Student: A tryptophan ends the target's chain and forms part of the binding site. The target is a type II toxin-antitoxin VapC family toxin from a Deltaproteobacteria bacterium: MRGTSSVARLASHATGVGVADDLRWTIDTAPLLTYLAGSPQVLPRRARRALEAARAGRGRIGVCTVSLFEVALLAERGCVTLGRPFDAWCDLLERTPGLGLLPLERPHISEARALPLLRDPFDRLIAGTALALGLPLITPDRRIAGAGRLKIVW

The starting minibinder has 67 residues: SVEERYFRSIDIIVKDTVKYLKKNGMTPKEIFAQVKPIGGVRLNARSPDNPDKPFSFEAVLEERYAA

Here is the predicted structure of the unmutated complex.
């Protein structure tokens, strides 16, 4: 029933005018991977505090499903190693405390369309998702904020 | 490309990590001893001296810290 339960959560999220009850941040692909790798976990204090808070149950960090496809491509190209098949990795991500998957939806795409100065489609879709939800984005890349009123946590 | 996007962000993360470690009198080895990985993910980064060859994130961090 995992997928069916997720449909109910997605429907509620998709019809929500703003933020889900406990959703407080979104996260970009590279900092997500750095957090999961556990390699020198010296993310800047604001990013680290958000991840620690989410792990402790004080809000959740949303991961756009566009990042899942980006990870798949990065693994194919040898930029990262997942340690398991991609689908098993996605299952593990879904069970990670404090993280939640954000399916790409029409309002996210509508916001991404309003960011033509961001040329990279992953930048646009990830930024568009954060803007549509009214949530800050955890990312080292401040250039992604320059195209709009996106709040950056770093 | 996805590689360019990834390495641009990873380069910033490495730089910020080195700056943090040096400011606090810490070494990369001290941080690696505290690592508790989730899910077995391993990252590659790129060395300024050898940009065409992928290196582990840890090796690049140690290289940049020593510079």
């Amino acid at each position: 029933m995992r997928g069916t339960s997720s449909v109910a959560r997605l429907a509620s999220h998709a019809t929500g005018v703003g933020v889900a009850d406990d959703l407080r941040w979104t996260i970009d692909t590279a900092p997500l991977l750095t957090y999961l790798a556990g390699s020198p976990q010296v993310l800047p204090r604001r990013a680290r505090r958000a991840l620690e808070a989410a792990r402790a149950g004080r809000g959740r960090i949303g991961v756009c499903t566009v990042s899942l496809f980006e990870v798949a491509l990065l693994a194919e190209r040898g930029c990262v190693t997942l340690g398991r098949p991609f689908d098993a990795w996605c299952d593990l991500l879904e069970r990670t405390p404090g993280l939640g998957l954000l399916p790409l939806e029409r309002p996210h795409i509508s916001e991404a369309r309003a960011l033509p100065l961001l040329r990279d489609p992953f930048d646009r879709l990830i930024a568009g998702t954060a803007l549509a939800l009214g949530l800050p984005l955890i990312t080292p890349d401040r250039r992604i904020a320059g195209a709009g009123r996106l709040k950056i946590v770093w | 490309s996805v590689e360019e996007r990834y390495f641009r962000s990873i380069d910033i993360i490495v730089k910020d990590t080195v700056k943090y470690l040096k400011k606090n009198g810490m070494t990369p080895k001290e941080i690696f001893a505290q690592v508790k990985p989730i899910g077995g993910v391993r990252l590659n980064a790129r060395s300024p001296d050898n940009p065409d060859k992928p290196f582990s994130f840890e090796a690049v961090l140690e290289e940049r810290y020593a510079a």

How do they meet?

Tutor: Every structure and binding effect here is inferred by computation, not observed. The binder's first helix sets R5 among target D28, E70, D120 and D123, while a binder loop follows the target's backbone. Each variant mutates the template, our best binder so far.

Student: Binder D16, in the first helix, hydrogen-bonds to that target tryptophan, W154. Does the binder attach better after D16→Q?

Tutor: Yes, it is predicted to attach better, and this becomes the template. Glutamine keeps the bond, and binder K36 gains a backbone bond to target G38. A neutral amide may suit these greasy surroundings better than a charge.

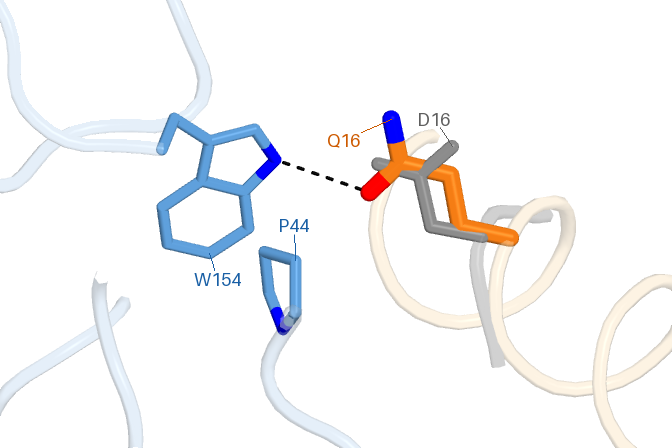
D16→Q beside target P44 and W154, with the old side chain gray, the new orange and target residues blue. These views use one predicted model apiece and draw its polar contacts as dashes; the text follows the consensus of the predictions, so the two can differ.

Student: Helix residue I13 touches target T34, V42 and W154, and loop residue R42 pairs backbones with target T81. Does I13→L/R42→I improve binding?

Tutor: No, predicted binding declines sharply. The backbone pairing survives, but leucine loses target V42. Isoleucine's shape may fit better there, though either mutation could be responsible.

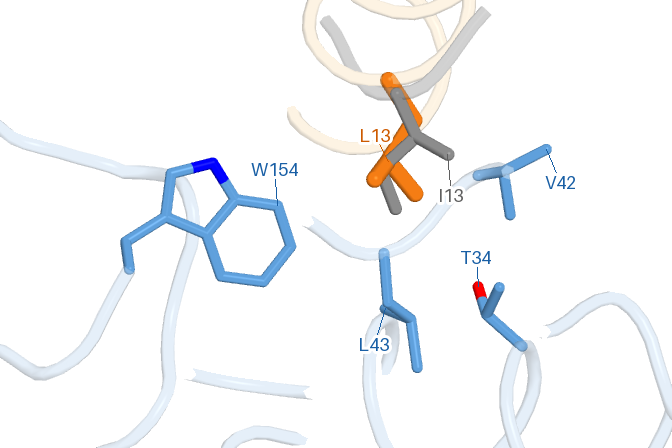
I13→L near target T34, V42, L43 and W154.

Student: In the binder's loop, P37 rests on target A37, and L43 on target L33, T34 and A37. Is P37→S/L43→M likely to reinforce the interaction?

Tutor: No, it is expected to undermine it badly. Methionine keeps leucine's partners, but serine only grazes the target and the loop's backbone bonds rearrange. Losing proline's stiffness may contribute.

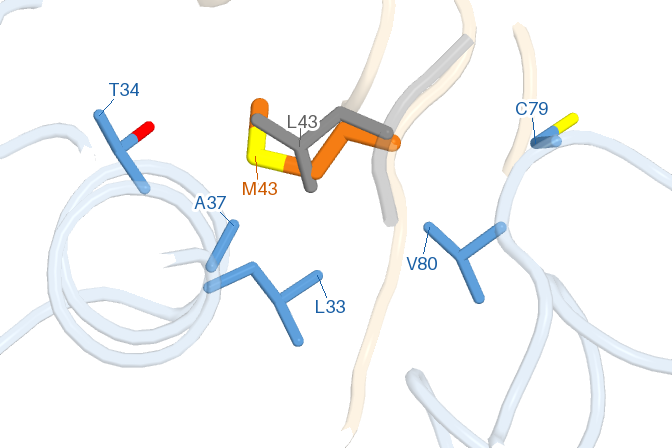
L43→M among target L33, T34, A37, C79 and V80.

Student: Helix residue T17 touches target V42 and hydrogen-bonds to its backbone. How would T17→A change the interaction?

Tutor: It likely wouldn't, by prediction. Alanine still touches that valine, so the hydrogen bond seems dispensable. The template stays.

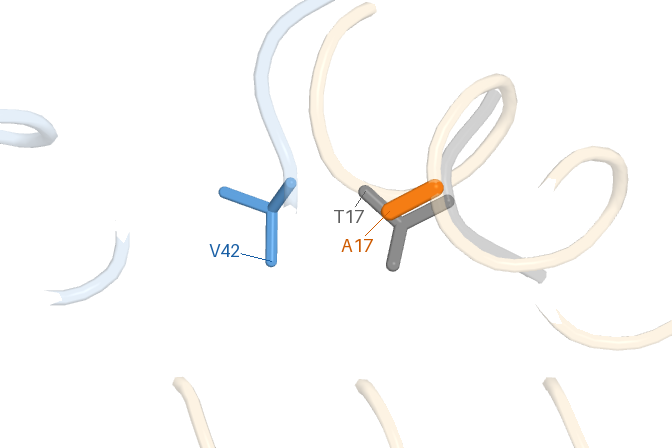
T17→A beside target V42.

Student: Loop residue G39 bonds through its backbone to target R84. What's the outcome of G39→D?

Tutor: No meaningful shift in computed binding. The bond remains, but aspartate forms no salt bridge with the arginine, which may explain why its charge adds nothing.

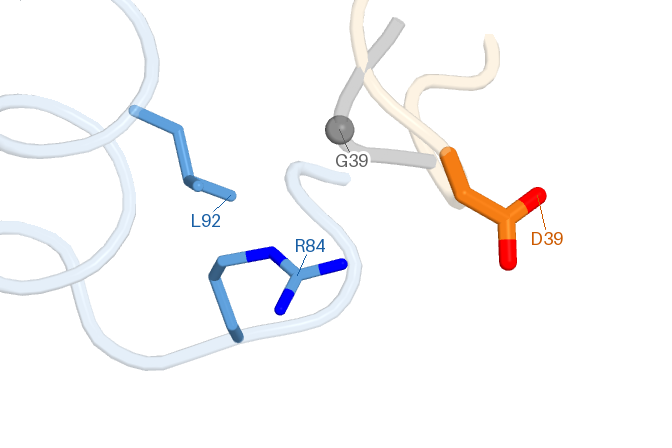
G39→D near target R84 and L92.

Student: Loop residue K36 pairs backbones with target G38. Is K36→A better, worse or a tie?

Tutor: Worse, in the prediction. That pairing disappears and neighboring backbone bonds shift, suggesting that the side chain influences the loop's shape.

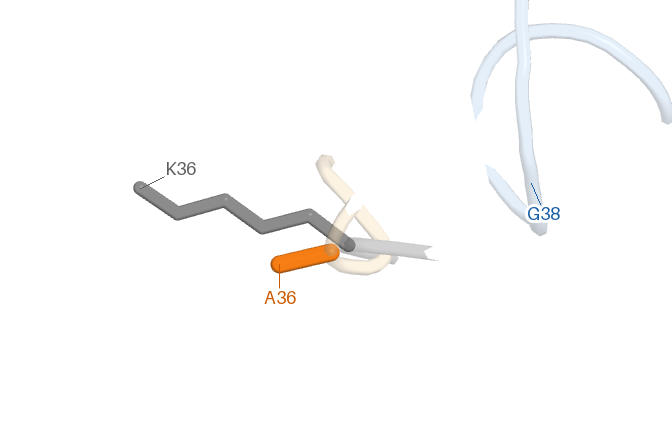
K36→A beside target G38.

Student: Loop residue V35 lies against target G38. Does the binder attach better after V35→A?

Tutor: Yes, it is modelled as attaching better, and A35 joins the template. Alanine only skims target A37, G38 and S39. A smaller residue might let the loop settle, but no new contact explains the gain.

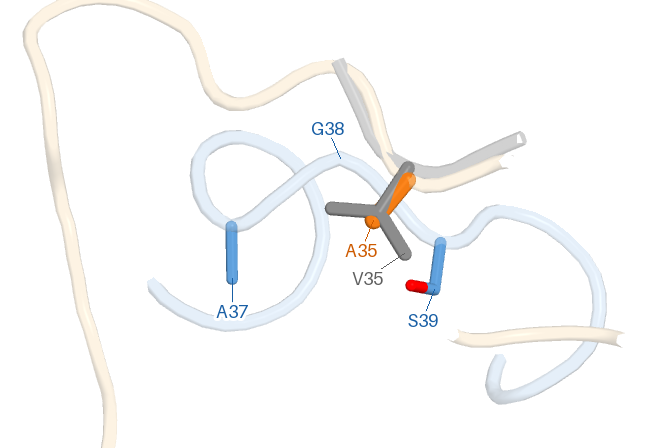
V35→A near target A37, G38 and S39.

Student: Loop residue N44 hydrogen-bonds to the backbones of target G78 and C79. Does N44→S improve on the template?

Tutor: No, predicted binding is on a par. Serine keeps the backbone pairing and moves its side-chain bond from target G78 to C79, apparently an even trade.

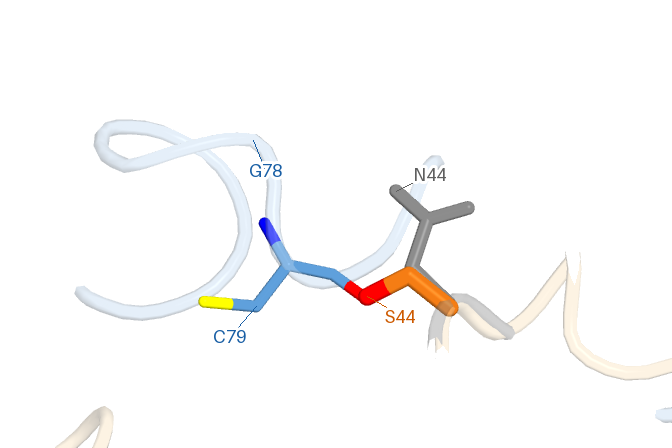
N44→S beside target G78 and C79.

Student: Helix residue F7 leans on target C79. Is F7→W likely to reinforce the interaction?

Tutor: No, it is predicted to undermine it. Tryptophan hardly reaches the cysteine, and binder Y6 loses its hydrogen bond there and its contact with target V80. The larger ring probably fits poorly.

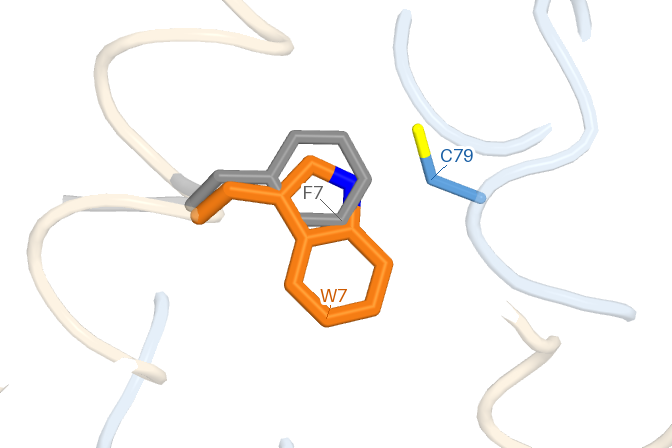
F7→W beside target C79.

Student: Binder P37 and L43 both meet target A37, with the leucine also on target L33 and T34. How would P37→A/L43→V change the interaction?

Tutor: It would weaken it, as modelled. Alanine keeps proline's contact, while valine trades target T34 for V80, and the loop loses its holds on target G38 and W89. The two mutations' effects can't be separated.

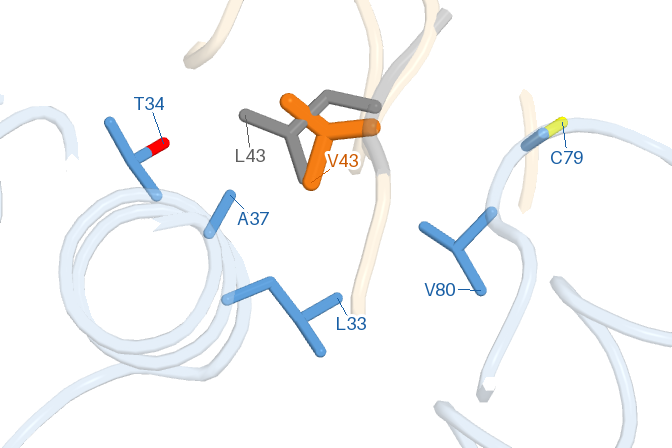
L43→V among target L33, T34, A37, C79 and V80.

Student: Binder S1 just brushes target D120, and loop residue G40 brushes target T81, L82 and G83. What comes of S1→H/G40→E?

Tutor: A reduction in predicted binding. Histidine adds no firm contact. Glutamate gains a salt bridge to target R84, a backbone bond to G83 and contact with L92, but binder V41 loses target W89. That lost packing, or glycine's flexibility, may matter more.

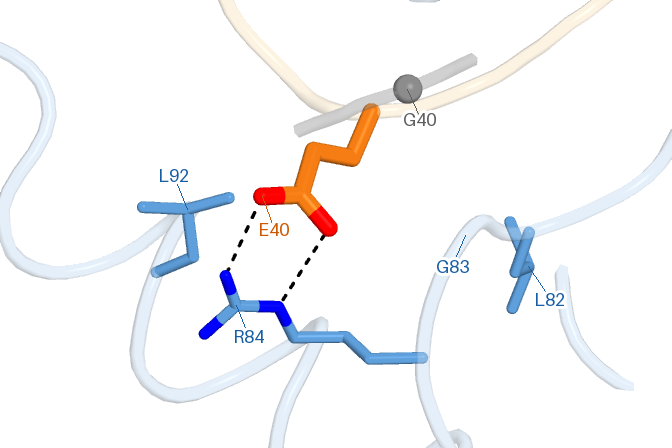
G40→E near target L82, G83, R84 and L92.

Student: Back to binder F7, on target C79. How would you tag F7→D: better, worse or tie?

Tutor: Worse, by computation. Aspartate makes no lasting target contact. Taken with tryptophan's result, this suggests that the spot favors a nonpolar group of about phenylalanine's size.

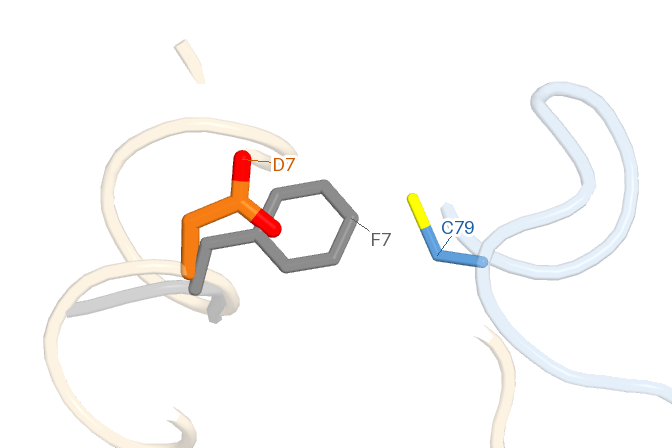
F7→D beside target C79.

Student: Binder L43 sits against target L33, T34 and A37. Does the binder attach better with L43→M alone?

Tutor: No, it is expected to attach less well. The partners are unchanged, so contacts don't explain it. Branched leucine may fill the space more snugly than flexible methionine.

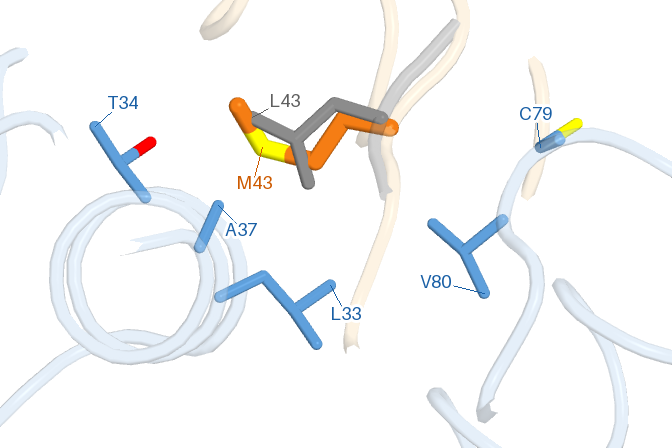
L43→M with target L33, T34, A37, C79 and V80.

Student: Helix residue S9 scarcely meets target A30, P140 and D141. Does S9→R improve binding?

Tutor: No, computed binding is level with the template. Arginine presses against all three and forms salt bridges with target D28, D123 and D141. The cost of burying another charge near binder R5 may cancel the benefit.

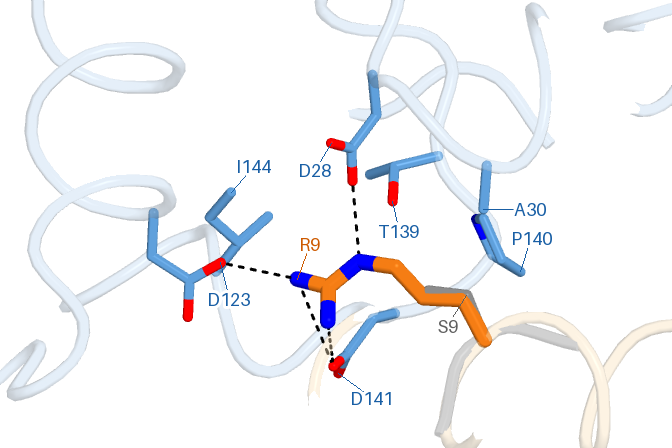
S9→R among target D28, A30, D123, P140 and D141.

Student: Binder P37 rests on target A37. Is P37→L likely to reinforce the interaction?

Tutor: No, the prediction has it severely undermined. Leucine keeps the contact, but the loop makes new backbone bonds and binder V41 leaves target W89. Every variant lacking this proline fares worse, so its ring probably sets the loop's shape.

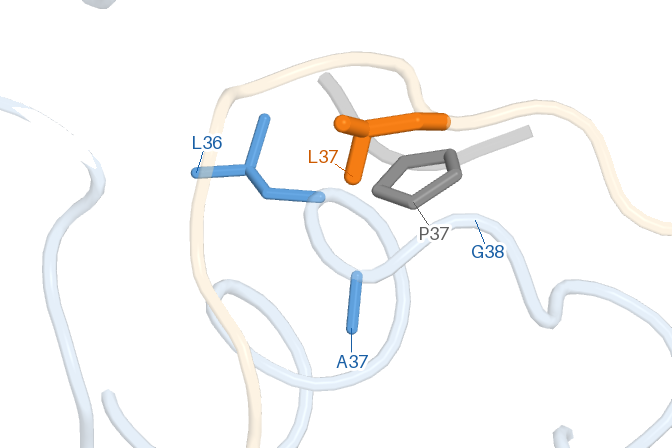
P37→L near target L36, A37 and G38.

Student: Helix residue Y6 touches target L74, C79 and V80, hydrogen-bonding to the cysteine's backbone. Loop residue V41 touches target L36, A37 and W89. What would Y6→F/V41→I do?

Tutor: It would weaken the modelled interaction. Phenylalanine adds target A30 but loses the hydrogen bond, and isoleucine adds target L33 and L82. The missing hydroxyl or crowding in the loop could be the cause.

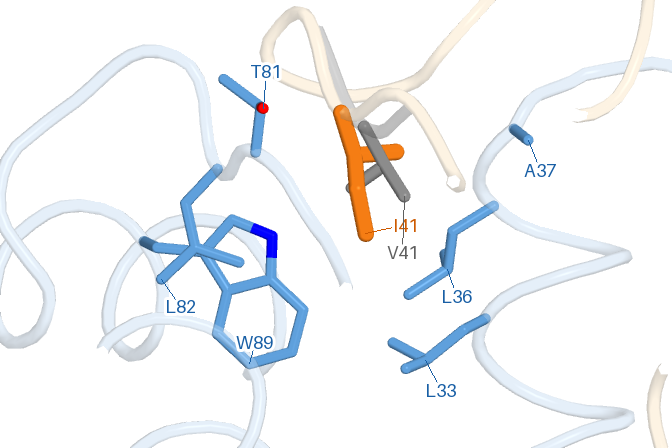
V41→I among target L33, L36, A37, L82 and W89.

Student: Neither binder P54, in a loop, nor Y65, in the third helix, has a lasting target contact. What's the outcome of P54→I/Y65→F?

Tutor: A predicted improvement, and both enter the template. Isoleucine lightly brushes target R77 and G78, phenylalanine makes no steady contact, and binder Y20 now meets target Q41. The effect may be indirect, and neither mutation alone can be credited.

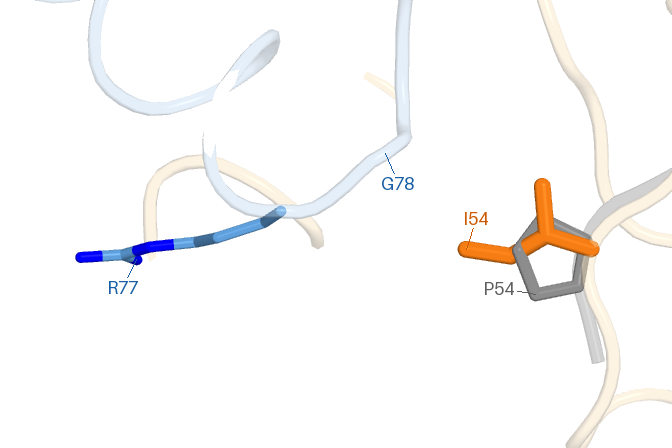
P54→I near target R77 and G78.

Student: Binder T17 touches target V42, while loop residue D52 has no regular target partner. Better, worse or tie for T17→A/D52→G?

Tutor: A predicted tie, so the template stays. Alanine keeps the valine contact and glycine gains none. Binder I13 picks up target L43 while binder Y20 loses target Q41, perhaps balancing out.

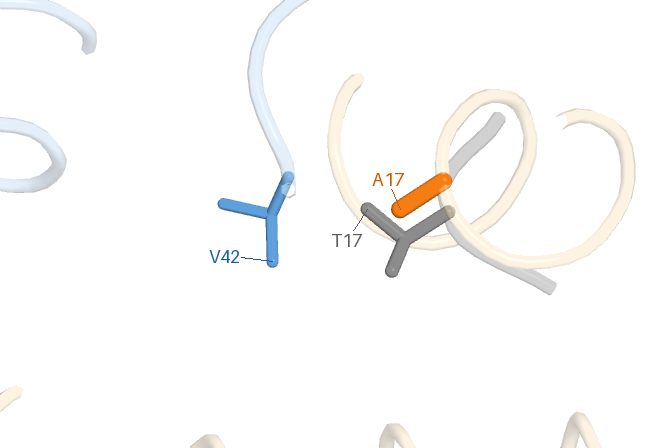
T17→A against target V42.

Student: Which design is best overall?

Tutor: The one carrying D16→Q/V35→A/P54→I/Y65→F. It is predicted to bind far better than the start, with a confidently modelled interface: SVEERYFRSIDIIVKQTVKYLKKNGMTPKEIFAQAKPIGGVRLNARSPDNPDKIFSFEAVLEERFAA

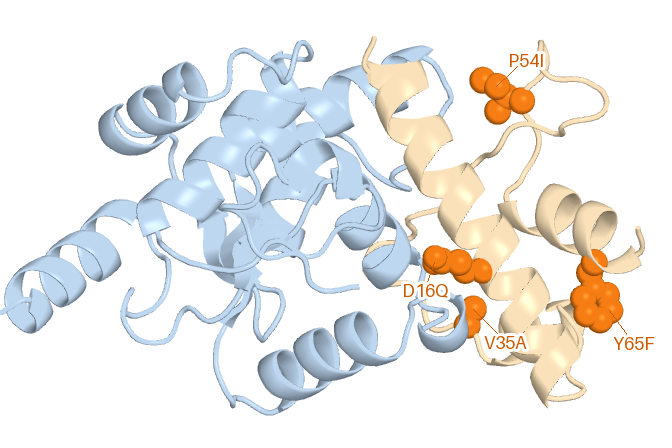
The final complex, with the target pale blue, the binder pale orange and side chains that differ from the start as orange spheres.

Student: So what does this target want from a binder?

Tutor: The predictions favor a helix that combines charge with nonpolar packing. Binder R5 sits in the acidic cluster, E3 pairs with target R77, R8 pairs with target D141, and V2 lies against target L73, L74 and F122, though no variant tests these positions. They favor phenylalanine over tryptophan or aspartate at binder position 7, and neutral glutamine at 16. Binder Y6 and I13 seem worth keeping, on the evidence of paired mutations only.

In the binder's loop, they favor a small alanine at 35, lysine at 36, proline at 37 and leucine at 43, probably with G40 and V41. That loop pairs backbones with target L36, G38, C79 and T81. Further along, binder I54 and F65 help as a pair, while positions 9, 17, 39 and 44 tolerate the mutations tried without gain. Above all, avoid replacing binder P37, and don't assume that extra bulk or more salt bridges will raise predicted affinity.